Reading an antibody interface on a Caldivirga MarR regulator

The starting design is an antibody Fv that sits against a positively charged helix and a neighbouring loop of its target, a MarR-family transcriptional regulator from Caldivirga. All structures and binding effects here are computed rather than measured.

Target sequence: MSNQQNNDEIGPVEVNILLTLIRLNGKCLQKDLWKMAGTNSKVGIPALNKLIRMGLVTRRKVNEKVYEIKLTRKGLREARKLEAKASIIPEVDLNLLATIPCFYCPYISSCGVGHENSPETCELLGNWLYNLIKLRSTLGQENAT

Starting design: VH: EVQLQESGAELMKPGASVKISCKATGYISTLLWIEWIKQRPGHSLEWIGEILVRDGETYYNEKVKGKVTFTADASSNTAYMQLSSLTSEDSAVYYCARYFRSNAYWGQGTTLTVSS VL: DIELTQSPATLSVTPGDSVSLSCRASQSVSDNLHWYQQKSHESPRLLIKYANIRVSGIPSRFSGSGSGTDFTLSINSVETEDFGVYFCQQYNSDLDTFGGGTKLDIK

Here is the predicted structure of the unmutated complex.
């Protein structure tokens, strides 16, 4: 009885999954979800199963090895709330922070200058930075001077 | 620009049925839920229910069960609300609304007048 | 069913006054409470979501507070454009409800 109530709390991985799904218009293939939510199947599957138990998402098989994950109506309302709260820190753009690949990197604890995994050589971080610069230029923020 | 356009005002007799439309334009997500809200003159707002335009999934306020039916046309991004067996208590302004990127957008309202 | 009781029903003020509008829920809604403004013959406009988050473009003179059952919308230094009716809404998982409204009138 009390254990069921404790299982209804969502953690950071569940939050990232919900935020990812709402950004993807409410559905996503399971294989793509881990990459886009910055996790892996080992961590992501238990979190996904918790969200399914809570009625926040559904999973359906679309072919032999492909699953689609979809927000329920209850899940959408929770994701909207999470989205609203993530954007209340104007000094730090939390939506932008959530796209930083390092937060979802399996090597973050061993990453560093002079290590095998290093920010100076990381393709994911480099591509993210390059795309950020390109996006800022195309959005025309510099046109407002 | 995100907009919801409702159908025009209706004058109806008791016992008739009416169908009100709500067309979404501007940025359209496949996760387009359209909510319906009733406001009688001098009264507060009453949530009627909502429909997912993409596949027709619906949720109704229990108080309107049997009175209201939602349908949608995904190709035109249009939601419909049908009210049946009209009475004077159905005279109201009916709004549609959607949530998009942390804001709520409302239609202009459809005034329904039911008079004998 | 969750009932929302708003008070006062009408509040008459002069531009420049600061006011507080109350919304009380019959049972806890956590922070799932929103505030709308409706001017005469217009659609409602969302001001505050989830008790205390101001919607983008809403002036900073509007703020919300509270959780659970007791909620407050504050307007610091009322402007002439602020007159109208204010509704609270609980936005829970299954059923939405609205309060009866507070009319903010010019005195």
């Amino acid at each position: 009885m009390s254990n069921q109530q404790n299982n209804d709390e969502i953690g950071p991985v569940e939050v990232n999954i919900l935020l990812t799904l709402i950004r993807l218009n409410g559905k996503c293939l399971q294989k793509d979800l881990w990459k886009m939510a910055g996790t892996n199947s080992k961590v992501g599957i238990p979190a996904l199963n918790k969200l399914i138990r809570m009625g926040l998402v559904t999973r359906r098989k679309v072919n032999e090895k492909v699953y689609e994950i979809k927000l329920t109506r209850k899940g959408l309302r929770e994701a909207r709330k999470l989205e609203a709260k993530a954007s209340i820190i104007p000094e730090v753009d939390l939506n932008l922070l959530a796209t930083i690949p390092c937060f979802y990197c399996p090597y973050i604890s061993s990453c560093g200058v002079g290590h095998e995994n290093s920010p100076e050589t990381c393709e994911l971080l480099g591509n993210w930075l390059y795309n950020l610069i390109k996006l800022r230029s195309t959005l025309g923020q510099e046109n407002a001077t | 620009e995100v907009q919801l356009q409702e159908s025009g005002a209706e004058l109806m007799k008791p016992g008739a049925s009416v169908k009100i439309s709500c067309k979404a334009t501007g940025y359209i997500s496949t996760l387009l839920w359209i909510e319906w809200i009733k406001q009688r003159p001098g009264h507060s707002l009453e949530w009627i229910g909502e429909i997912l335009v993409r596949d027709g999934e619906t949720y109704y306020n229990e108080k309107v069960k049997g009175k209201v039916t939602f349908t949608a046309d995904a190709s035109s991004n249009t939601a419909y609300m049908q009210l049946s067996s009209l009475t004077s208590e159905d005279s109201a302004v009916y709004y549609c609304a959607r949530y998009f990127r942390s804001n709520a957008y409302w239609g202009q309202g459809t005034t329904l007048t039911v008079s004998s | 069913d969750i009932e929302l009781t708003q008070s006062p029903a009408t509040l008459s003020v002069t531009p420049g006054d600061s006011v507080s509008l109350s919304c009380r829920a019959s049972q806890s809604v956590s922070d799932n409470l929103h505030w709308y403004q409706q001017k005469s013959h217009e659609s409602p406009r969302l001001l505050i979501k989830y008790a205390n988050i101001r919607v983008s473009g809403i002036p900073s003179r509007f703020s919300g507070s509270g959780s659970g059952t007791d909620f407050t919308l504050s307007i610091n230094s009322v402007e002439t454009e602020d007159f109208g009716v204010y509704f609270c809404q609980q936005y829970n998982s299954d059923l939405d409800t609205f309060g009866g409204g507070t009319k903010l009138d010019i005195k």

Numbering is sequential along each chain rather than by an antibody scheme. Binder residues carry a chain label, and unlabelled residues are the target's.

Heavy-chain Trp33, Glu50 and Tyr59 surround Arg73 on the helix. Further along, light-chain Tyr50 lies against Arg80, Lys81 and Ala84, while heavy-chain Ser29 and Leu31 meet the loop at Asn25. Each mutant is compared with the reference, the best design so far.

Heavy-chain Ser102 grazes Glu83 and Ala84. Would the binder bind better or worse after S102G?

Prediction: Neither, it should be similar. Glycine makes no lasting contact, suggesting that the serine contributes little. The reference stays.

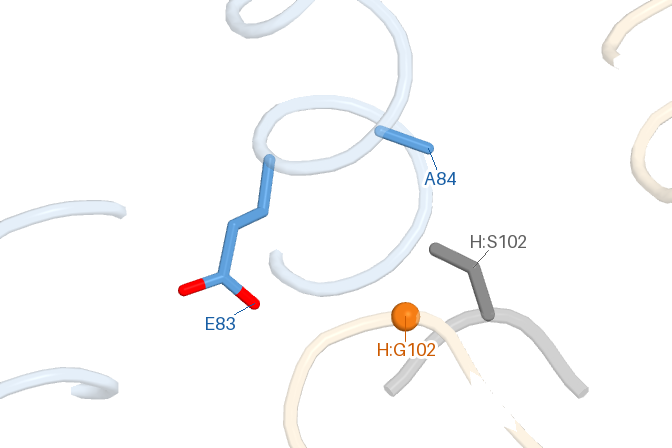
Heavy-chain S102G near target Glu83 and Ala84, with the old side chain gray, the new one orange and target residues blue. Only one of the repeated predictions is pictured each time, with dashes for its possible hydrogen bonds; a bond that most other predictions lack is treated as absent in the text.

Light-chain Leu95 has no stable contact with the target. Gain, loss or no change from L95T?

Prediction: No change. Threonine also stays clear, although the light-chain Tyr91 backbone gains a hydrogen bond to Arg77. The substitution is not kept.

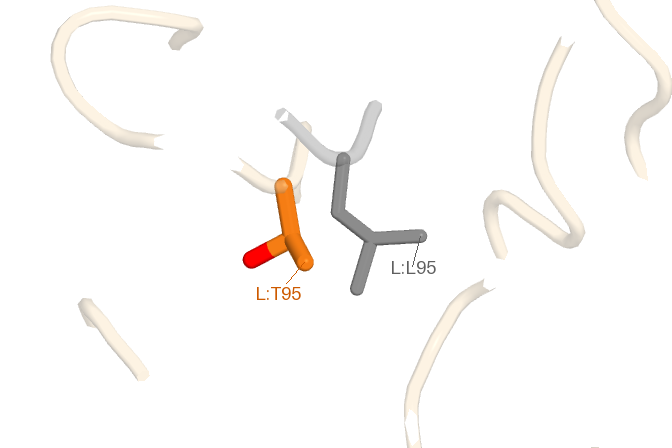
Light-chain L95T, with no target residue close enough to draw.

Heavy-chain Glu57 brushes Lys70, and light-chain framework residue Lys49 rests on Ala84. How would heavy-chain E57Q with light-chain K49Y change engagement with the target?

Prediction: It weakens engagement, so both are dropped. Tyrosine still meets Ala84, but glutamine leaves Lys70. Removing a negative charge near that lysine may matter, though neither substitution is tested alone.

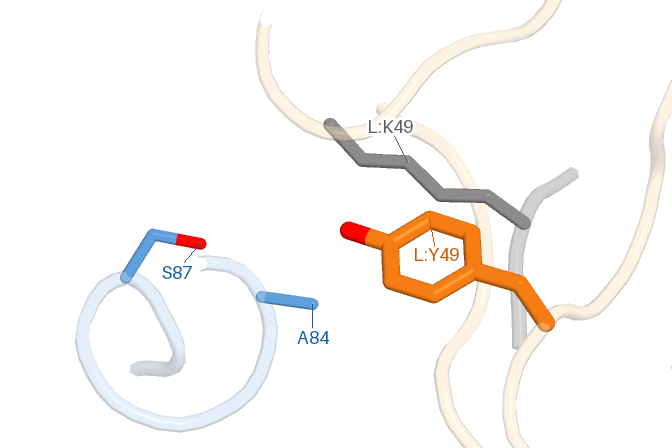
Light-chain K49Y near target Ala84 and Ser87.

Heavy-chain Thr30 just reaches Asn25, while heavy-chain Leu52 makes no lasting contact. Would the binder bind better or worse after T30G with L52N?

Prediction: Better, and this mutant becomes the reference. Glycine skims Leu24, Asn25 and Lys27, and the new asparagine stays off the target. Heavy-chain Leu31 trades packing on Asn25 for a backbone-to-backbone hydrogen bond with it, and also reaches Lys70. Glycine's flexibility may let CDR-H1 settle against the loop, but the credit belongs to the pair.

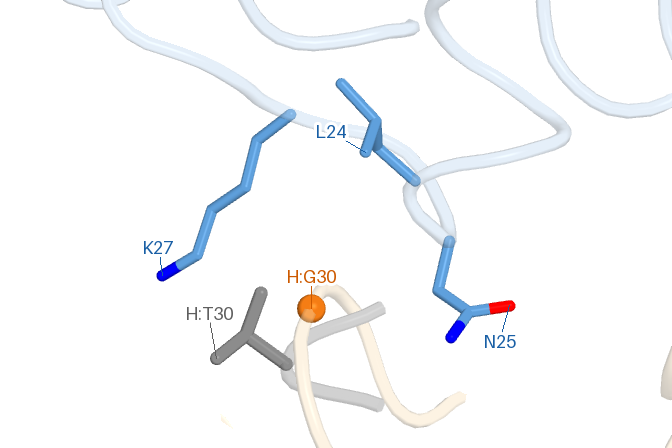
Heavy-chain T30G near target Leu24, Asn25 and Lys27, with the old binder overlaid on the new pose.

Light-chain Asp96, in CDR-L3, forms a salt bridge with Arg77. Gain, loss or no change from D96P?

Prediction: Gain, and the substitution joins the reference. Proline makes no steady contact, and heavy-chain Glu50 also loses its bridge to Arg77. However, light-chain Asp94 now pairs with Arg77, and light-chain Tyr91 hydrogen-bonds to Arg73. Proline's rigid ring may hold the loop in a shape that suits these neighbours.

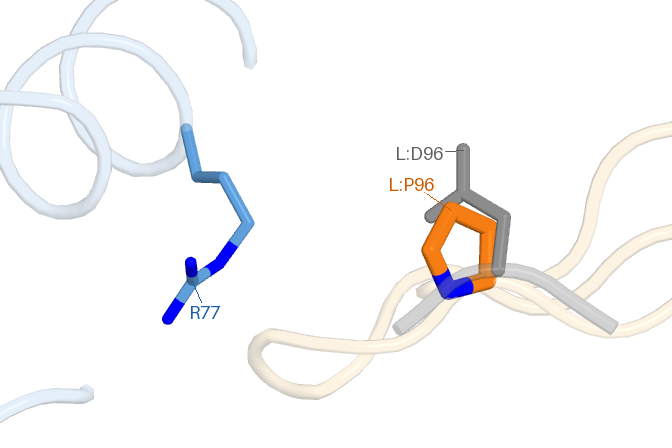
Light-chain D96P near target Arg77.

Light-chain Tyr50 covers Arg80, Lys81 and Ala84 and hydrogen-bonds to the Lys81 backbone. How would Y50N change engagement?

Prediction: It weakens engagement greatly. Asparagine meets Ala84 and Lys85 in a shifted pose, and light-chain Asp31 and Asn32 lose their bonds to Lys81. New heavy-chain salt bridges to Arg77 and Arg80 apparently cannot replace a broad ring lying along the helix. Tyrosine stays.

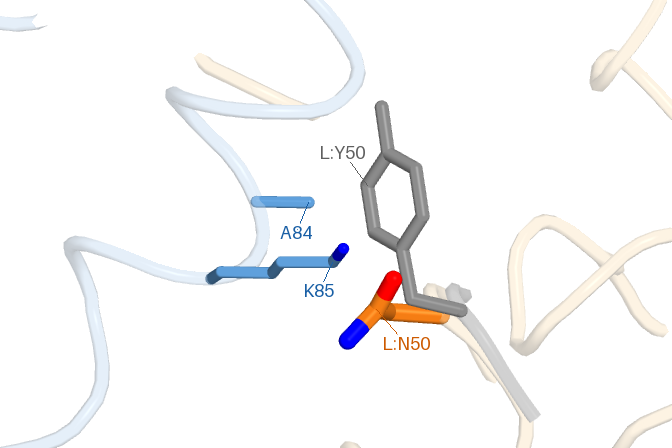
Light-chain Y50N, in overlay, near target Ala84 and Lys85.

Heavy-chain Asp55, in CDR-H2, forms a salt bridge with Lys70. Would the binder bind better or worse after D55T?

Prediction: Worse, apparently. Threonine only grazes Lys70, and heavy-chain Trp33 comes off Arg73. The lost charge pair is the likely cost, and aspartate stays.

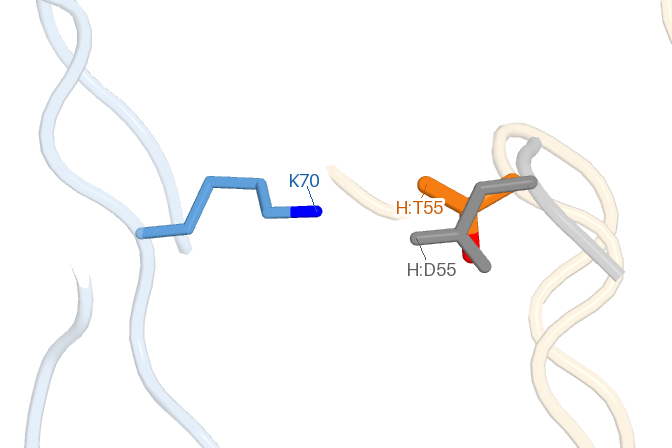
Heavy-chain D55T near target Lys70.

Light-chain Arg54, in CDR-L2, makes no sustained target contact. Gain, loss or no change from R54K?

Prediction: No change. Lysine keeps the charge and likewise stays off the target, which probably explains the tie. The reference stands.

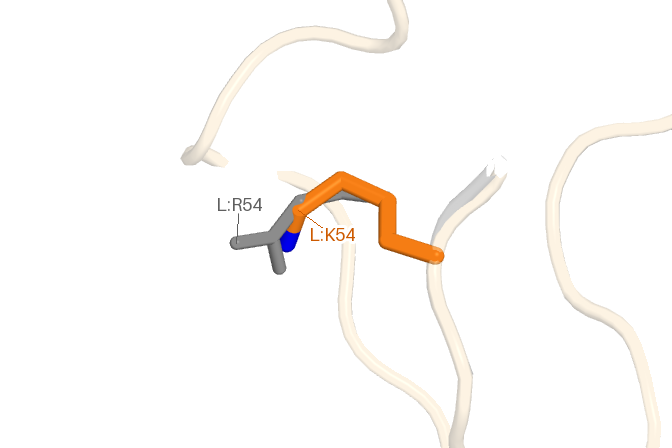
Light-chain R54K, in overlay, with no target residue close enough to draw.

Heavy-chain Ser29 brushes Asn25, while heavy-chain Leu31 bonds to its backbone and lies against Gly26, Lys27 and Lys70. How would S29W with L31N change engagement?

Prediction: It weakens engagement greatly, and neither is kept. Tryptophan finds no steady partner, and the new asparagine rests only on Asn25. The pose shifts, taking heavy-chain Trp33 off Arg73 and Leu76. Added bulk, lost hydrophobic packing or both could be responsible.

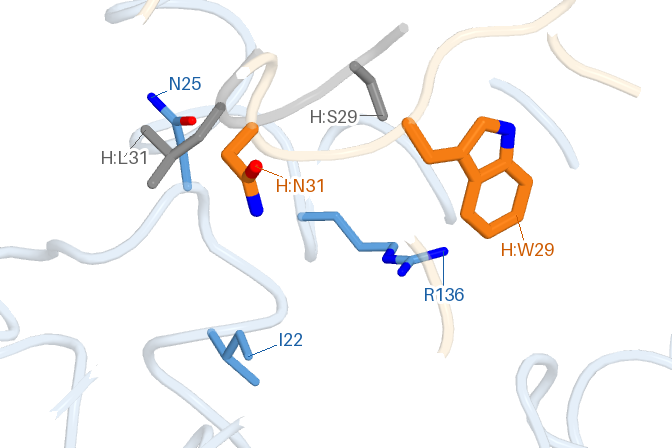
Heavy-chain S29W and L31N, in overlay, near target Ile22, Asn25 and Arg136.

Heavy-chain Glu50 lies against Arg73 in a salt bridge, and heavy-chain Arg101 skims Arg23 and Glu83. Would the binder bind better or worse after E50Y with R101E?

Prediction: Far worse, so the reference stays. Tyrosine touches and hydrogen-bonds to Arg73 but cannot balance its charge, and the new glutamate grazes the like-charged Glu83. Either could drive the accompanying shift, which costs heavy-chain Leu31 its backbone bond to Asn25.

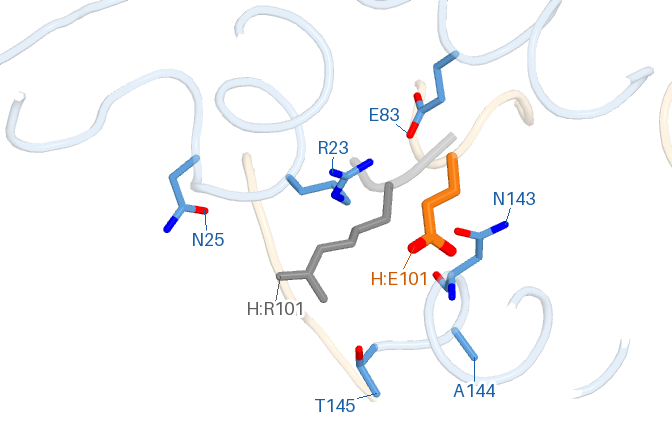
Heavy-chain R101E near target residues including Arg23, Asn25 and Glu83.

Heavy-chain Ser29 makes only glancing contact with Asn25. Gain, loss or no change from S29L?

Prediction: Loss, and serine stays. Leucine finds no stable contact, the pose moves, and heavy-chain Leu31 loses both Lys70 and its backbone bond to Asn25. Together with the tryptophan mutant, this suggests that bulk here unsettles CDR-H1.

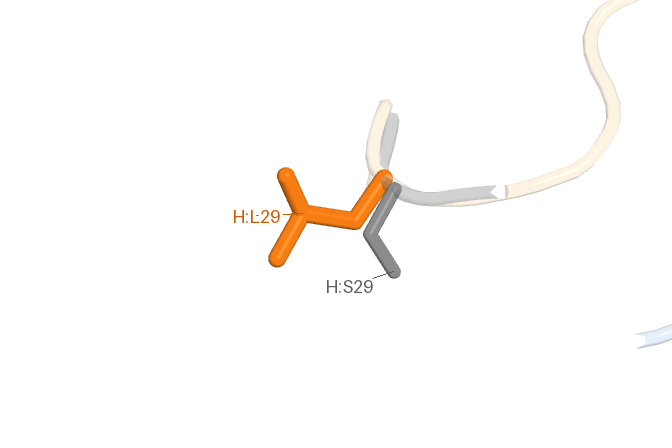
Heavy-chain S29L, in overlay, with no target residue close enough to draw.

Heavy-chain Tyr59 rests on Arg73, and light-chain Asn92 brushes Arg77. How would heavy-chain Y59Q with light-chain N92T change engagement?

Prediction: It leaves engagement about unchanged, and neither is adopted. Glutamine keeps the packing on Arg73 and adds a hydrogen bond, while threonine still brushes Arg77. The aromatic ring seems replaceable here.

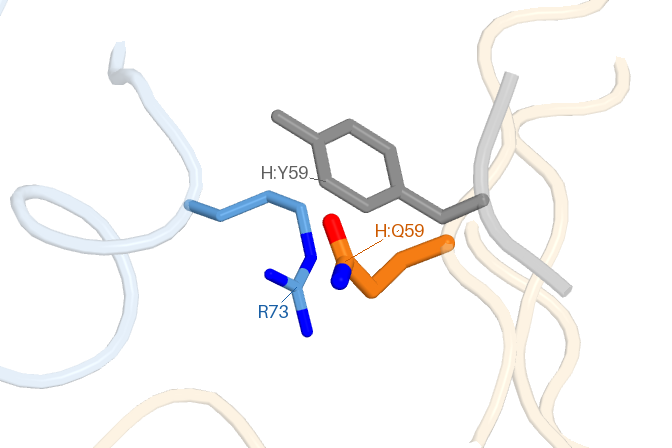
Heavy-chain Y59Q near target Arg73.

Heavy-chain Asp55 pairs with Lys70, and light-chain Asp31 with Lys81 and Lys85. Would the binder bind better or worse after heavy-chain D55E with light-chain D31G?

Prediction: Far worse, and both are dropped. Glutamate bridges Lys27 and Lys70, but glycine merely grazes Lys81, and the pose shifts. Losing the light-chain salt bridges is a plausible cause, although the longer glutamate may also displace the binder.

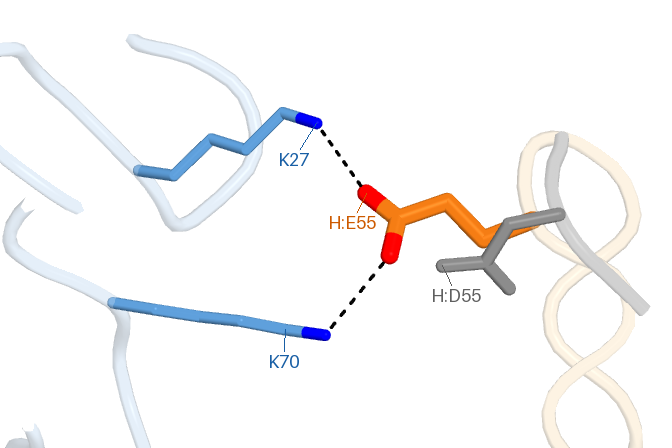
Heavy-chain D55E, in overlay, near target Lys27 and Lys70.

Heavy-chain Leu31 nestles against the Asn25 loop and Lys70, while light-chain Tyr91 bonds to Arg73 and rests on Arg77. Gain, loss or no change from heavy-chain L31V with light-chain Y91A?

Prediction: A large loss, so the reference stands. Valine meets only Asn25, and alanine scarcely reaches Arg77. As the pose moves, heavy-chain Trp33 and Glu50 lose their packing on Arg73. The smaller side chains probably leave gaps, though their effects cannot be separated.

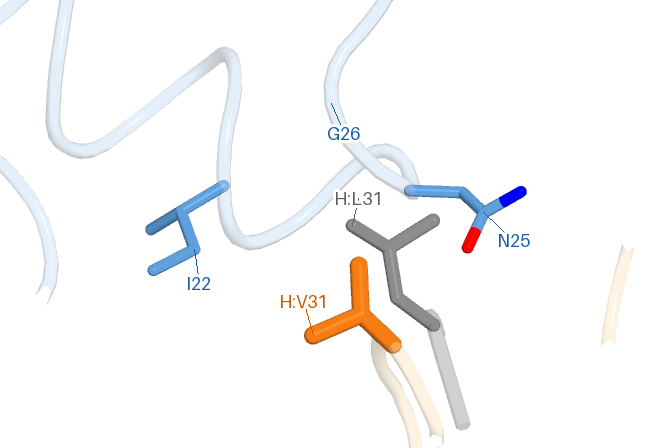
Heavy-chain L31V, in overlay, near target Ile22, Asn25 and Gly26.

Heavy-chain Tyr99, in CDR-H3, lies against Arg80 and hydrogen-bonds to Glu83. How would Y99M change engagement?

Prediction: It weakens engagement, and tyrosine stays. Methionine still meets Arg80 and adds a backbone hydrogen bond to it, but offers Glu83 nothing. The ring and its hydroxyl probably serve this pair better.

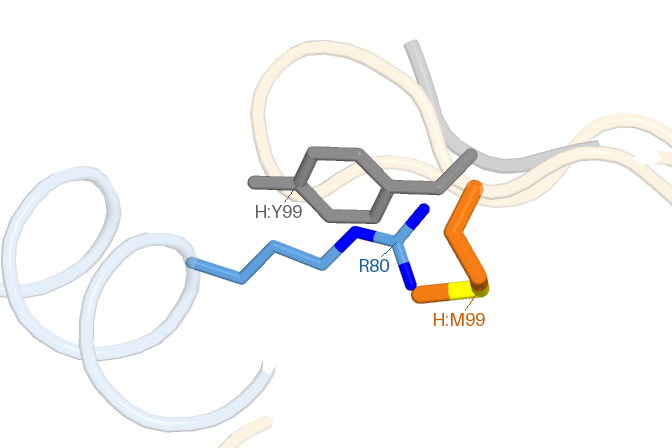
Heavy-chain Y99M, in overlay, near target Arg80.

Heavy-chain Tyr99 spans Arg80 and Glu83, and heavy-chain Ser102 skims Glu83 and Ala84. Would the binder bind better or worse after Y99T with S102G?

Prediction: Worse, apparently, and neither is kept. Threonine makes no lasting contact, glycine brushes Ala84, and the pose shifts. Since S102G alone changes little in the starting design, the missing tyrosine is the likelier cause.

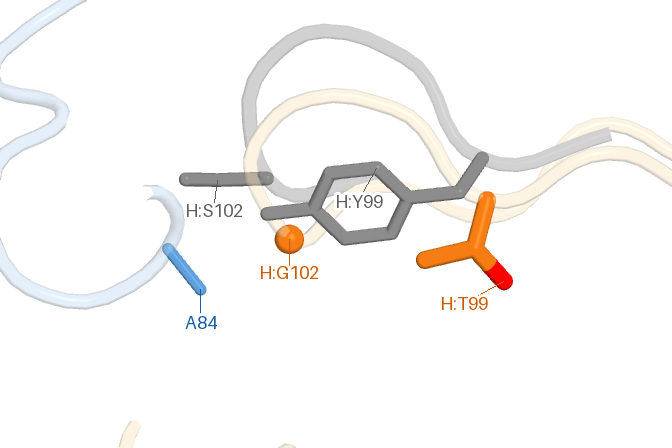
Heavy-chain Y99T and S102G, in overlay, near target Ala84.

The best design overall carries heavy-chain T30G and L52N with light-chain D96P. It is predicted to bind far better than the start, and its interface is modelled with confidence.

Final design: VH: EVQLQESGAELMKPGASVKISCKATGYISGLLWIEWIKQRPGHSLEWIGEINVRDGETYYNEKVKGKVTFTADASSNTAYMQLSSLTSEDSAVYYCARYFRSNAYWGQGTTLTVSS VL: DIELTQSPATLSVTPGDSVSLSCRASQSVSDNLHWYQQKSHESPRLLIKYANIRVSGIPSRFSGSGSGTDFTLSINSVETEDFGVYFCQQYNSDLPTFGGGTKLDIK

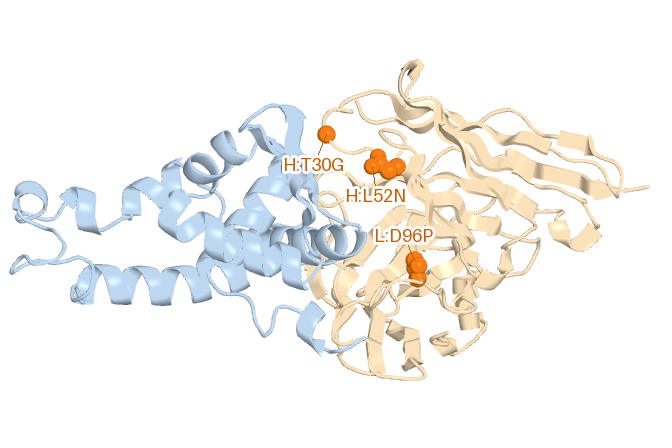
The final complex, with the target pale blue, the binder pale orange and side chains that differ from the start as orange spheres.

What, then, does this target want? The predictions favor acidic side chains facing its positive charges: heavy-chain Glu50 at Arg73, heavy-chain Asp55 and Glu57 at Lys70, light-chain Asp94 at Arg73 and Arg77, and light-chain Asp31 at Lys81 and Lys85. Of these, only heavy-chain Asp55 is tested alone. They also favor aromatic rings along the helix, most clearly light-chain Tyr50 and heavy-chain Tyr99 around Arg80, with heavy-chain Trp33 and light-chain Tyr91 lying near Arg73.

Loop shape appears to matter too. The favored CDR-H1 has small residues at heavy-chain positions 29 and 30, followed by a leucine whose backbone bonds to Asn25. At light-chain position 96, proline is preferred even to a salt-bridging aspartate. The predictions argue against adding bulk at heavy-chain position 29, trading the tyrosines around Arg80 for non-aromatic residues, or removing the acids that face the target's lysines.